# Antibody Fv variants against a Listeriaceae helix-turn-helix protein

The starting design is an antibody Fv modelled against a largely helical face of a helix-turn-helix domain-containing protein from Listeriaceae. All structures and effects on binding are computed, not measured.

Target: MDNNLSKEKQLELLDQYFVSTIEALDLLQISKQSFYSLVNREKINRVKKGGAVLYFRDEILERAREQEFLRKKYRPFDY

Starting design: VH: QVQLVQSGAEVKKPGASVKVSCKAFGYNFEGFLIHWVRQAPGQGLEWVGWITPKFGLTNYAQKFQGRVTMTRDTSISTAYMELSRLRSDDTAVYYCARFLMSLNAFNIWGQGTMVTVSS VL: DIQMTQSPSSVSASVGDRVTIACRASESVSSSLNWYQQRPGKAPQLLIYAASTLRSGVPSRFSGSGSGTDFTLTINSLQPEDFATYYCQQNLRMPPTFGGGTKLEIK

In silico complex, binder last:
Amino acid sequence: MDNNLSKEKQLELLDQYFVSTIEALDLLQISKQSFYSLVNREKINRVKKGGAVLYFRDEILERAREQEFLRKKYRPFDY
Amino acid sequence: QVQLVQSGAEVKKPGASVKVSCKAFGYNFEGFLIHWVRQAPGQGLEWVGWITPKFGLTNYAQKFQGRVTMTRDTSISTAYMELSRLRSDDTAVYYCARFLMSLNAFNIWGQGTMVTVSS
Amino acid sequence: DIQMTQSPSSVSASVGDRVTIACRASESVSSSLNWYQQRPGKAPQLLIYAASTLRSGVPSRFSGSGSGTDFTLTINSLQPEDFATYYCQQNLRMPPTFGGGTKLEIK
Repeated sequence: MDNNLSKEKQLELLDQYFVSTIEALDLLQISKQSFYSLVNREKINRVKKGGAVLYFRDEILERAREQEFLRKKYRPFDY
Repeated sequence: QVQLVQSGAEVKKPGASVKVSCKAFGYNFEGFLIHWVRQAPGQGLEWVGWITPKFGLTNYAQKFQGRVTMTRDTSISTAYMELSRLRSDDTAVYYCARFLMSLNAFNIWGQGTMVTVSS
Repeated sequence: DIQMTQSPSSVSASVGDRVTIACRASESVSSSLNWYQQRPGKAPQLLIYAASTLRSGVPSRFSGSGSGTDFTLTINSLQPEDFATYYCQQNLRMPPTFGGGTKLEIK
């Protein structure tokens, strides 16, 4: 573990592993209501540090990929 | 040290397609979004879309839906934007930019790729 | 989409002058407003984020202020290298949108 990381590099690490609610909504392309339904049903794990709430980036991206797969499976071709 | 390097200028005829590349150096390519932004000569900046390099997920501006495709090859840390059915008003410099969520801003930009569409 | 309006579209000023550039959003963007500098023939570069926070390495003569819908960029002692076009950009709601730009010309 490198204890001497600059603040800029620490922010880059934060971005690589975590997303905020707004960032998660942009990645998932869903409504806030739908997002909180998933969180409340424990389909998306939240990370708390005091009053701050974050989400695991890879979990959000994996769910976004799964949603694209499901949309393609149940949608007719768009021709 | 951290940089995005784009492919060279292109001249195309109306109806053709262009594919612009954007190679990342000095950071974890899969860890950040890549956005594409264009600038017509003498004009302002217009957002085209983004791609998540890790899984190739995309989001396109409505104006470009159906004509733009963003892809990547993580083995060479390179993002691509392909624009089809080109018309003269697609003439612009096309930039790739890395988005840093902690700043909520585009903190690294490629040098730009001029795409000229003329008959 | 949130529309961003910049004024003036261009300004001429002398070295040492104070220059103020305005940016107005069509609806509140809170403090999610960035400023970019674009020198002739170059890519945009991030100057200010979160309305008022200078990016590391940006000279202290630059400052940003505002929140909600009305924002300003101020250059307190204009230098020759500040000859550029400046863009505001909101990133509160997708899609990201940019102002039309303000071209700063040195007299």

Numbering is sequential along each chain. In CDR-H1, heavy Phe32 lies against target Glu12, Asp15 and Gln16. CDR-H2 covers target Leu27 and the stretch from Asp58 to Arg65, while CDR-H3 meets target Leu11, Glu12, Asp15 and Glu23. Each round modifies the incumbent, the best design so far, and is compared with it. Only improvements are carried forward.

## CDR-H1 and CDR-H2

In round 1, heavy G31W and K54F together greatly reduce predicted binding. Heavy Gly31 grazes target Asp15, Gln16 and Arg57, and heavy Lys54 forms a salt bridge with target Asp58. The variant cannot be placed reliably. Crowding by tryptophan, loss of the charge pair, or both may be responsible.

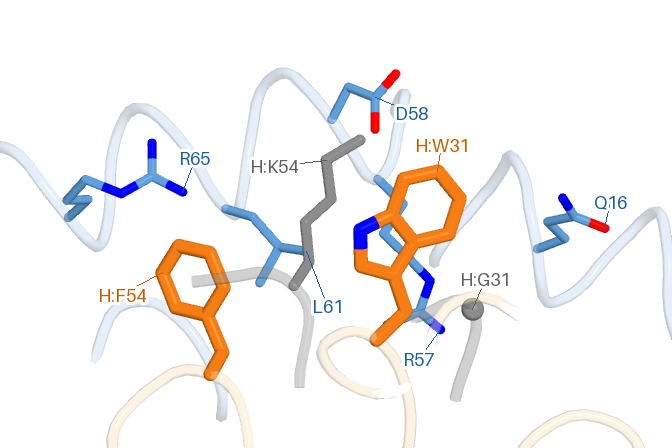
Heavy G31W and K54F near target Gln16, Arg57, Asp58, Leu61 and Arg65, with old side chains gray, new ones orange and target residues blue. Only one of the repeated predictions is pictured each time, with dashes for its possible hydrogen bonds; the text counts only contacts that most of the models share.

Round 2 tests heavy N59S, and predicted binding is essentially unchanged. Both side chains only brush target Gln29, suggesting that neither contributes much.

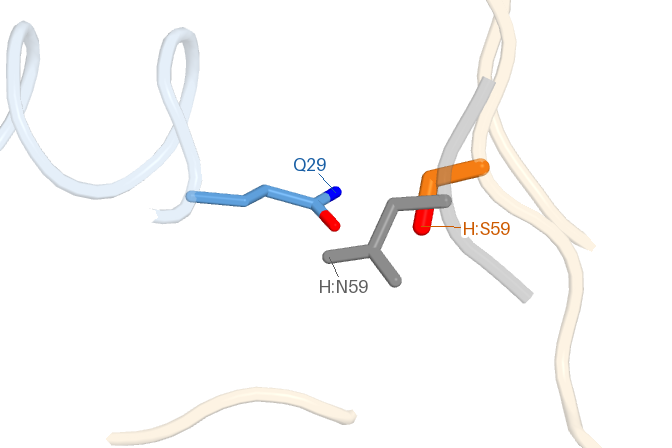
Heavy N59S beside target Gln29.

With heavy K54N in round 3, predicted affinity decreases. Lysine rests against target Asp58 and pairs with its charge, which the shorter, neutral asparagine cannot do. The variant's placement is uncertain, but the result suggests that the salt bridge matters.

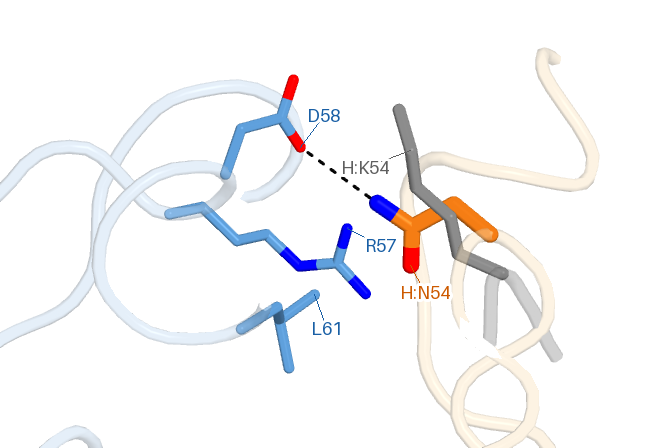
Heavy K54N with target Arg57, Asp58 and Leu61.

Heavy W50V, in round 4, is expected to hurt binding severely. The tryptophan ring lies against target Leu27, and the valine variant has no dependable binding geometry. Valine is probably too small to cover this hydrophobic patch.

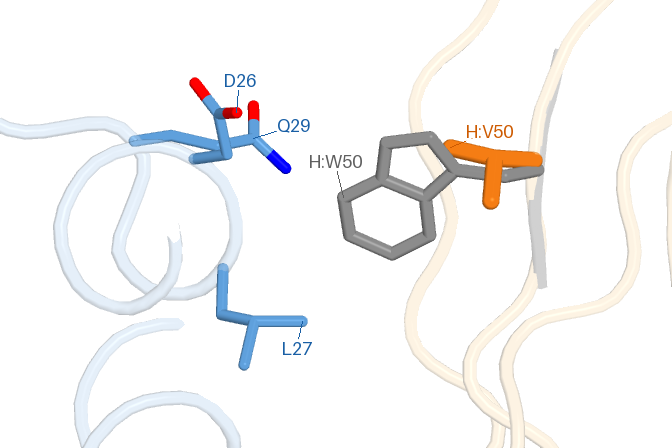
Heavy W50V, overlaid on the incumbent's pose, with target Asp26, Leu27 and Gln29.

## CDR-L3 and CDR-H3

Round 5 introduces light L92I, leaving predicted binding about the same. Leucine at this CDR-L3 position makes no persistent contact, and isoleucine only just reaches target Ile22, consistent with a peripheral site.

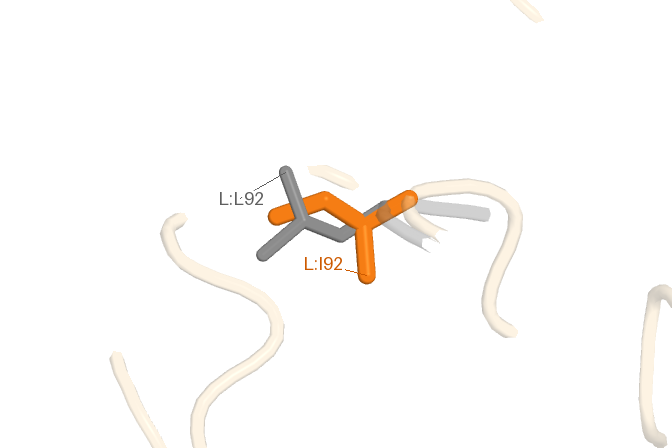
Light L92I, with no target residue close enough to draw.

In round 6, heavy R98E sharply decreases predicted affinity. The CDR-H3 arginine forms a salt bridge with target Glu12. The variant is not confidently positioned, but reversing the charge likely turns attraction into repulsion.

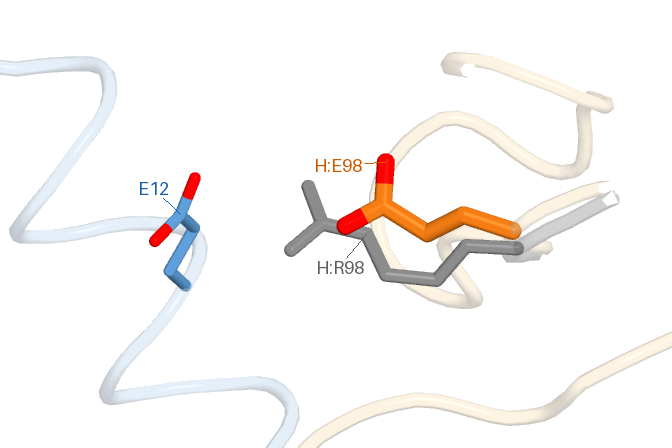
Heavy R98E, overlaid on the incumbent's pose, with target Glu12.

## Around heavy position 57

Round 7 combines heavy L57R and L100T, and predicted binding is greatly reduced. Heavy Leu57 sits against target Ala64 and Arg65, and heavy Leu100 against target Glu12 and Asp15. No reliable arrangement emerges for the variant. Repulsion from target Arg65 and lost CDR-H3 packing are both plausible causes.

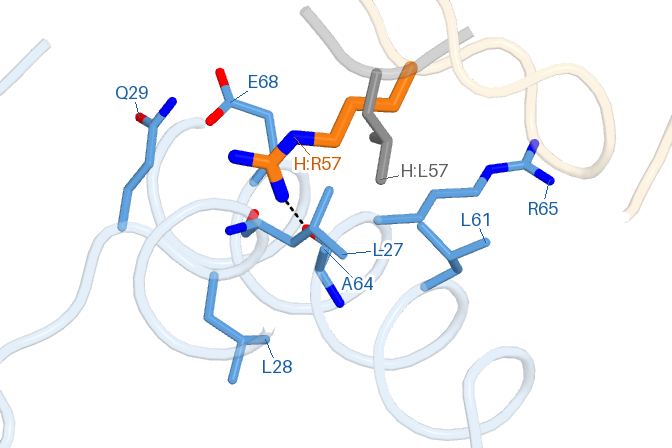
Heavy L57R with target residues including Leu61, Ala64, Arg65 and Glu68.

For heavy L57D in round 8, predicted affinity decreases steeply. The new contacts are uncertain. Although target Arg65 is nearby, the site may favor nonpolar contact with its aliphatic stem and with target Ala64 over a partly buried carboxylate.

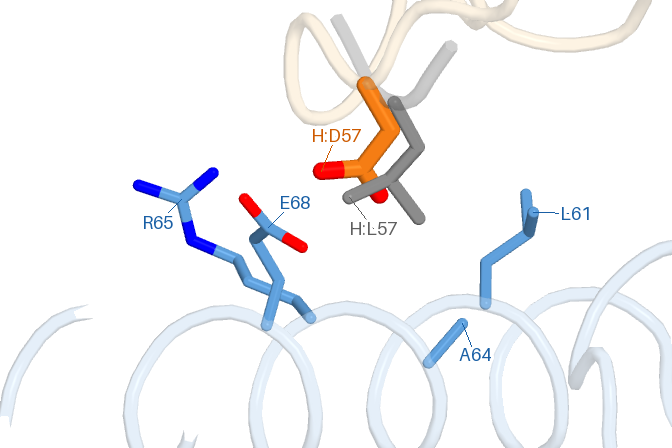
Heavy L57D with target Leu61, Ala64, Arg65 and Glu68.

Round 9 tests heavy L57V, and predicted binding is improved. Valine keeps the contacts with target Ala64 and Arg65, while heavy Phe55 gains contact with target Asp58 and heavy Thr58 a hydrogen bond to target Glu68. A smaller nonpolar side chain may let CDR-H2 settle closer. This variant becomes the incumbent.

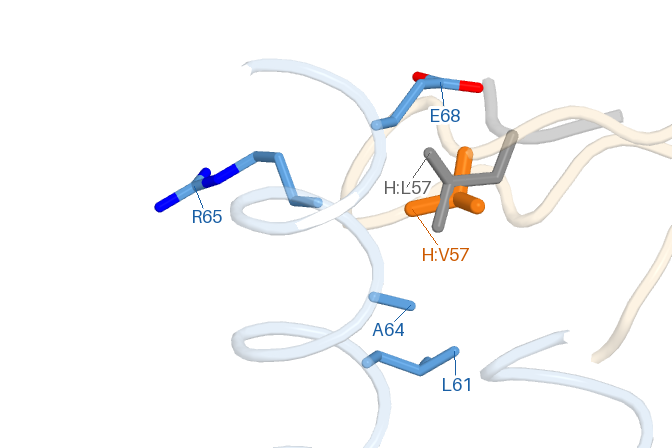
Heavy L57V with target Leu61, Ala64, Arg65 and Glu68.

## Across the heavy-chain loops

In round 10, heavy F32R and T52L are expected to hurt binding badly. Heavy Phe32 leans on target Glu12 and Gln16, and heavy Thr52 on target Leu61. The variant's orientation is unresolved, and losing the aromatic ring cannot be separated from adding bulk in CDR-H2.

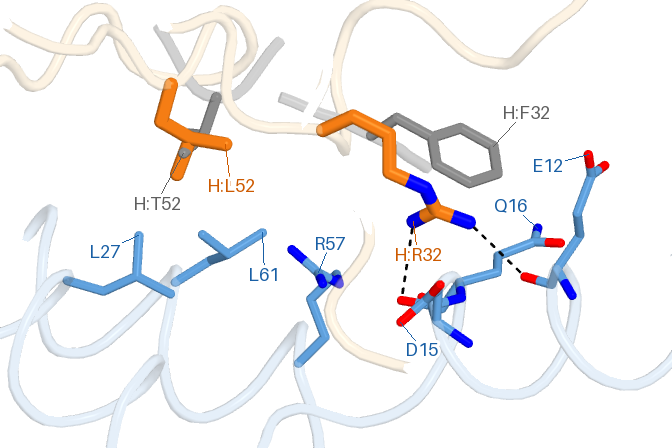
Heavy F32R and T52L with target Glu12, Asp15, Gln16, Leu27, Arg57 and Leu61.

Heavy E30Y, in round 11, reduces predicted binding. Both residues hydrogen-bond to target Arg57 through the CDR-H1 backbone, so the contacts do not explain the decline.

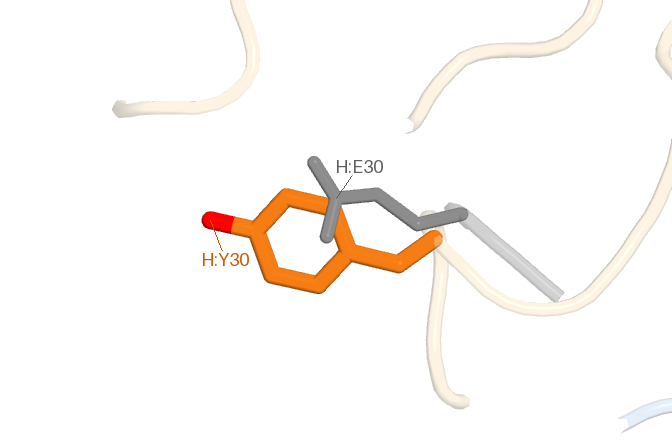
Heavy E30Y, with no target residue near enough to draw.

With heavy T58K in round 12, predicted binding is effectively unchanged. Threonine's backbone and side-chain hydrogen bonds to target Glu68 give way to a backbone bond to target Gln29, apparently an even exchange.

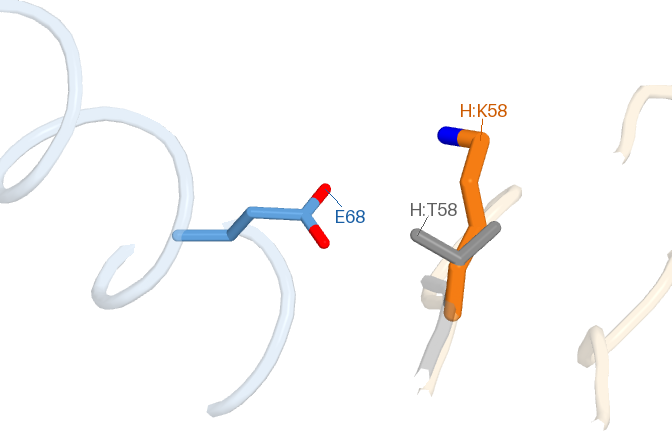
Heavy T58K beside target Glu68.

Round 13 pairs heavy L100G with heavy N107S, and predicted affinity decreases sharply. In the incumbent, the leucine contacts target Glu12 and Asp15, and the asparagine hydrogen-bonds to target Glu8. The variant cannot be positioned with confidence. Glycine removes packing surface and serine shortens the polar reach, so either replacement may contribute.

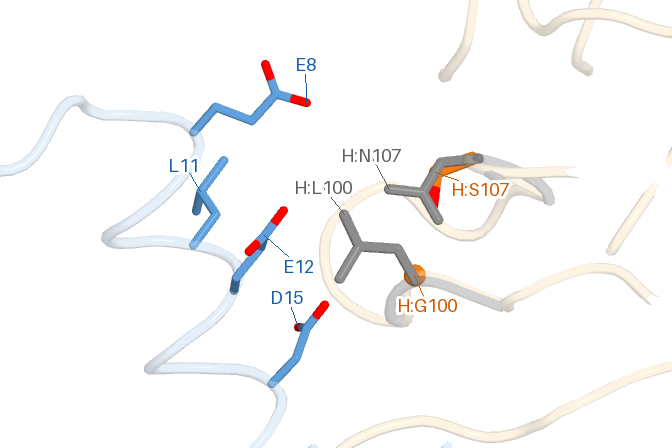
Heavy L100G and N107S with target Glu8, Leu11, Glu12 and Asp15.

For heavy T52D in round 14, predicted affinity increases. Aspartate preserves threonine's contact with target Leu61 and adds a salt bridge to target Arg57. The gain likely comes from supplying a complementary charge with little change in size. The replacement is carried forward.

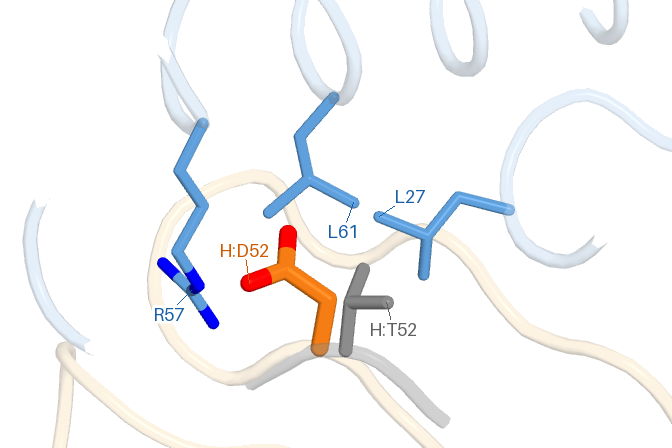
Heavy T52D with target Leu27, Arg57 and Leu61.

## CDR-H3 and the interface rim

In round 15, heavy L103F and light M94K together are expected to help binding. Heavy Leu103 only skims target Glu8 and Leu11, whereas phenylalanine lies against both. Light position 94 stays in marginal contact with target Gln29. The added packing is a plausible explanation, but neither replacement is tested alone. Both join the incumbent.

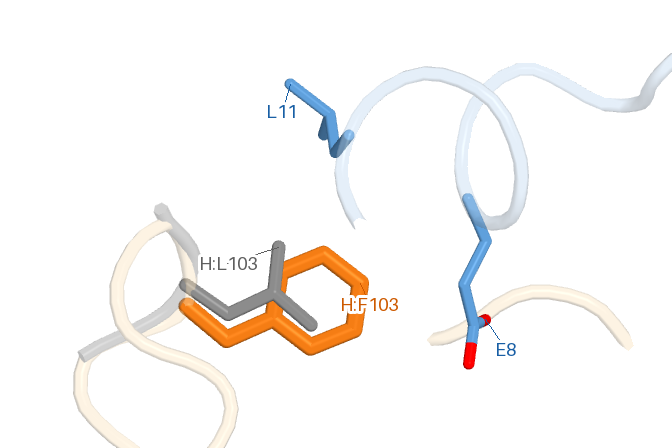
Heavy L103F with target Glu8 and Leu11.

Round 16 introduces heavy T58H and L100Y, and predicted binding is strongly reduced. Histidine loses threonine's faint contact with target Glu68. Tyrosine keeps leucine's contacts, reaches target Leu11 and hydrogen-bonds to the backbone of target Glu8 and Glu12. However, heavy Ser102 loses contact with target Leu11, and heavy Phe103 and Asn107 with target Glu8. The larger ring may displace its neighbors, though histidine's share is unknown.

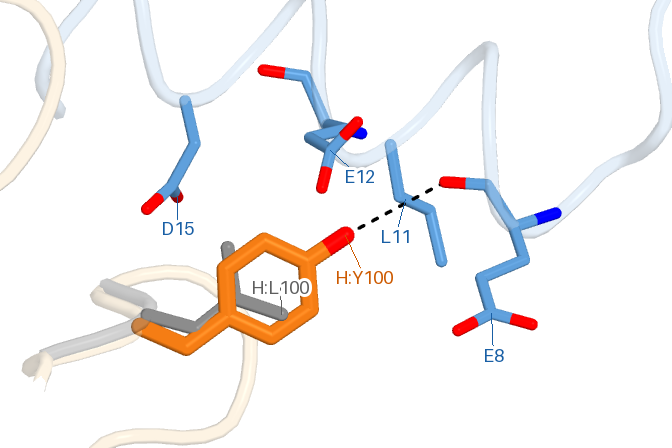
Heavy L100Y with target Glu8, Leu11, Glu12 and Asp15.

Heavy S102T, in round 17, decreases predicted affinity. Threonine retains serine's contact with target Leu11 and its backbone and side-chain hydrogen bonds to target Asp15. Yet heavy Met101 loses contact with target Val19, and heavy Asn107 its bond to target Glu8, suggesting that the extra methyl group shifts the loop.

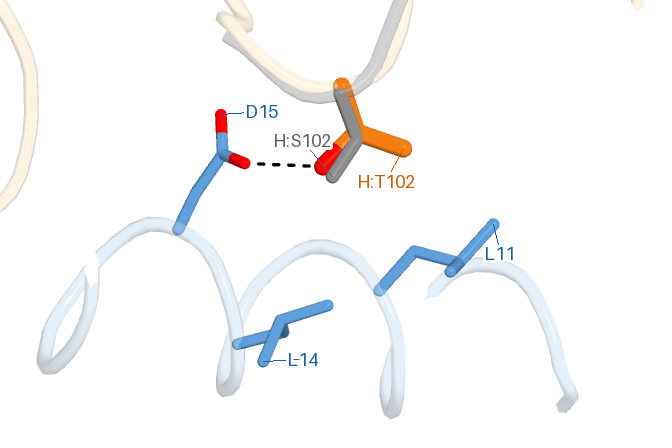
Heavy S102T with target Leu11, Leu14 and Asp15.

With heavy S102I in round 18, predicted binding is reduced. Isoleucine rests against target Leu11 and Asp15 and keeps the backbone hydrogen bond, but has no hydroxyl to offer that aspartate. Target Glu8 also loses its contacts with heavy Phe103, heavy Asn107 and light Arg55. As with threonine, a branched side chain seems to fit poorly.

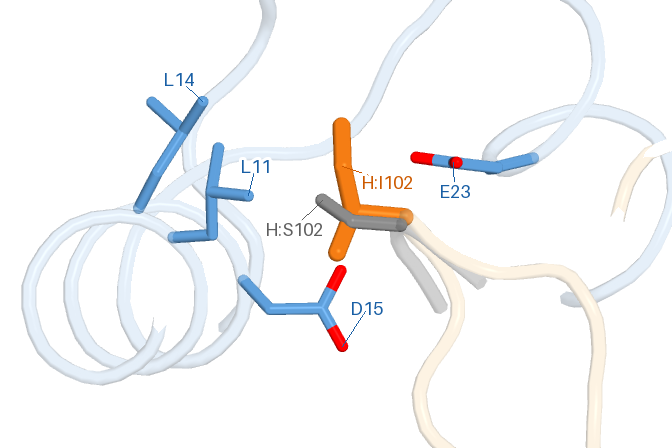
Heavy S102I with target Leu11, Leu14, Asp15 and Glu23.

## The whole interface

The best design is the round 15 variant, carrying heavy T52D, L57V and L103F with light M94K. Its predicted binding is greatly improved over the start, and its interface is modelled with confidence.

Final design: VH: QVQLVQSGAEVKKPGASVKVSCKAFGYNFEGFLIHWVRQAPGQGLEWVGWIDPKFGVTNYAQKFQGRVTMTRDTSISTAYMELSRLRSDDTAVYYCARFLMSFNAFNIWGQGTMVTVSS VL: DIQMTQSPSSVSASVGDRVTIACRASESVSSSLNWYQQRPGKAPQLLIYAASTLRSGVPSRFSGSGSGTDFTLTINSLQPEDFATYYCQQNLRKPPTFGGGTKLEIK

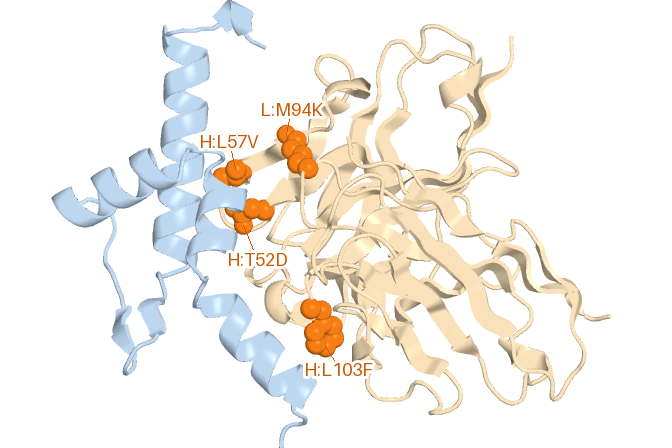
The final complex, with the target pale blue, the binder pale orange and side chains that differ from the start as orange spheres.

The predictions favor a heavy-chain interface with locally matched charges: heavy Arg98 opposite target Glu12, heavy Lys54 opposite target Asp58, and heavy Asp52 opposite target Arg57. They also favor nonpolar groups sized to their sites, with large heavy Trp50 over target Leu27 and compact heavy Val57 beside target Ala64 and Arg65. Heavy Phe32, Phe55 and Met101 supply further packing, though none is varied alone.

In CDR-H3, the favored arrangement has a small serine at heavy position 102 bonding to target Asp15. Paired replacements also support, less directly, a midsized leucine at heavy position 100 and an aromatic ring at heavy position 103. The predictions argue against acidic residues at heavy positions 57 and 98, tyrosine at heavy position 30, branching at heavy position 102, and added CDR-H3 bulk that costs neighboring residues their contacts with target Glu8.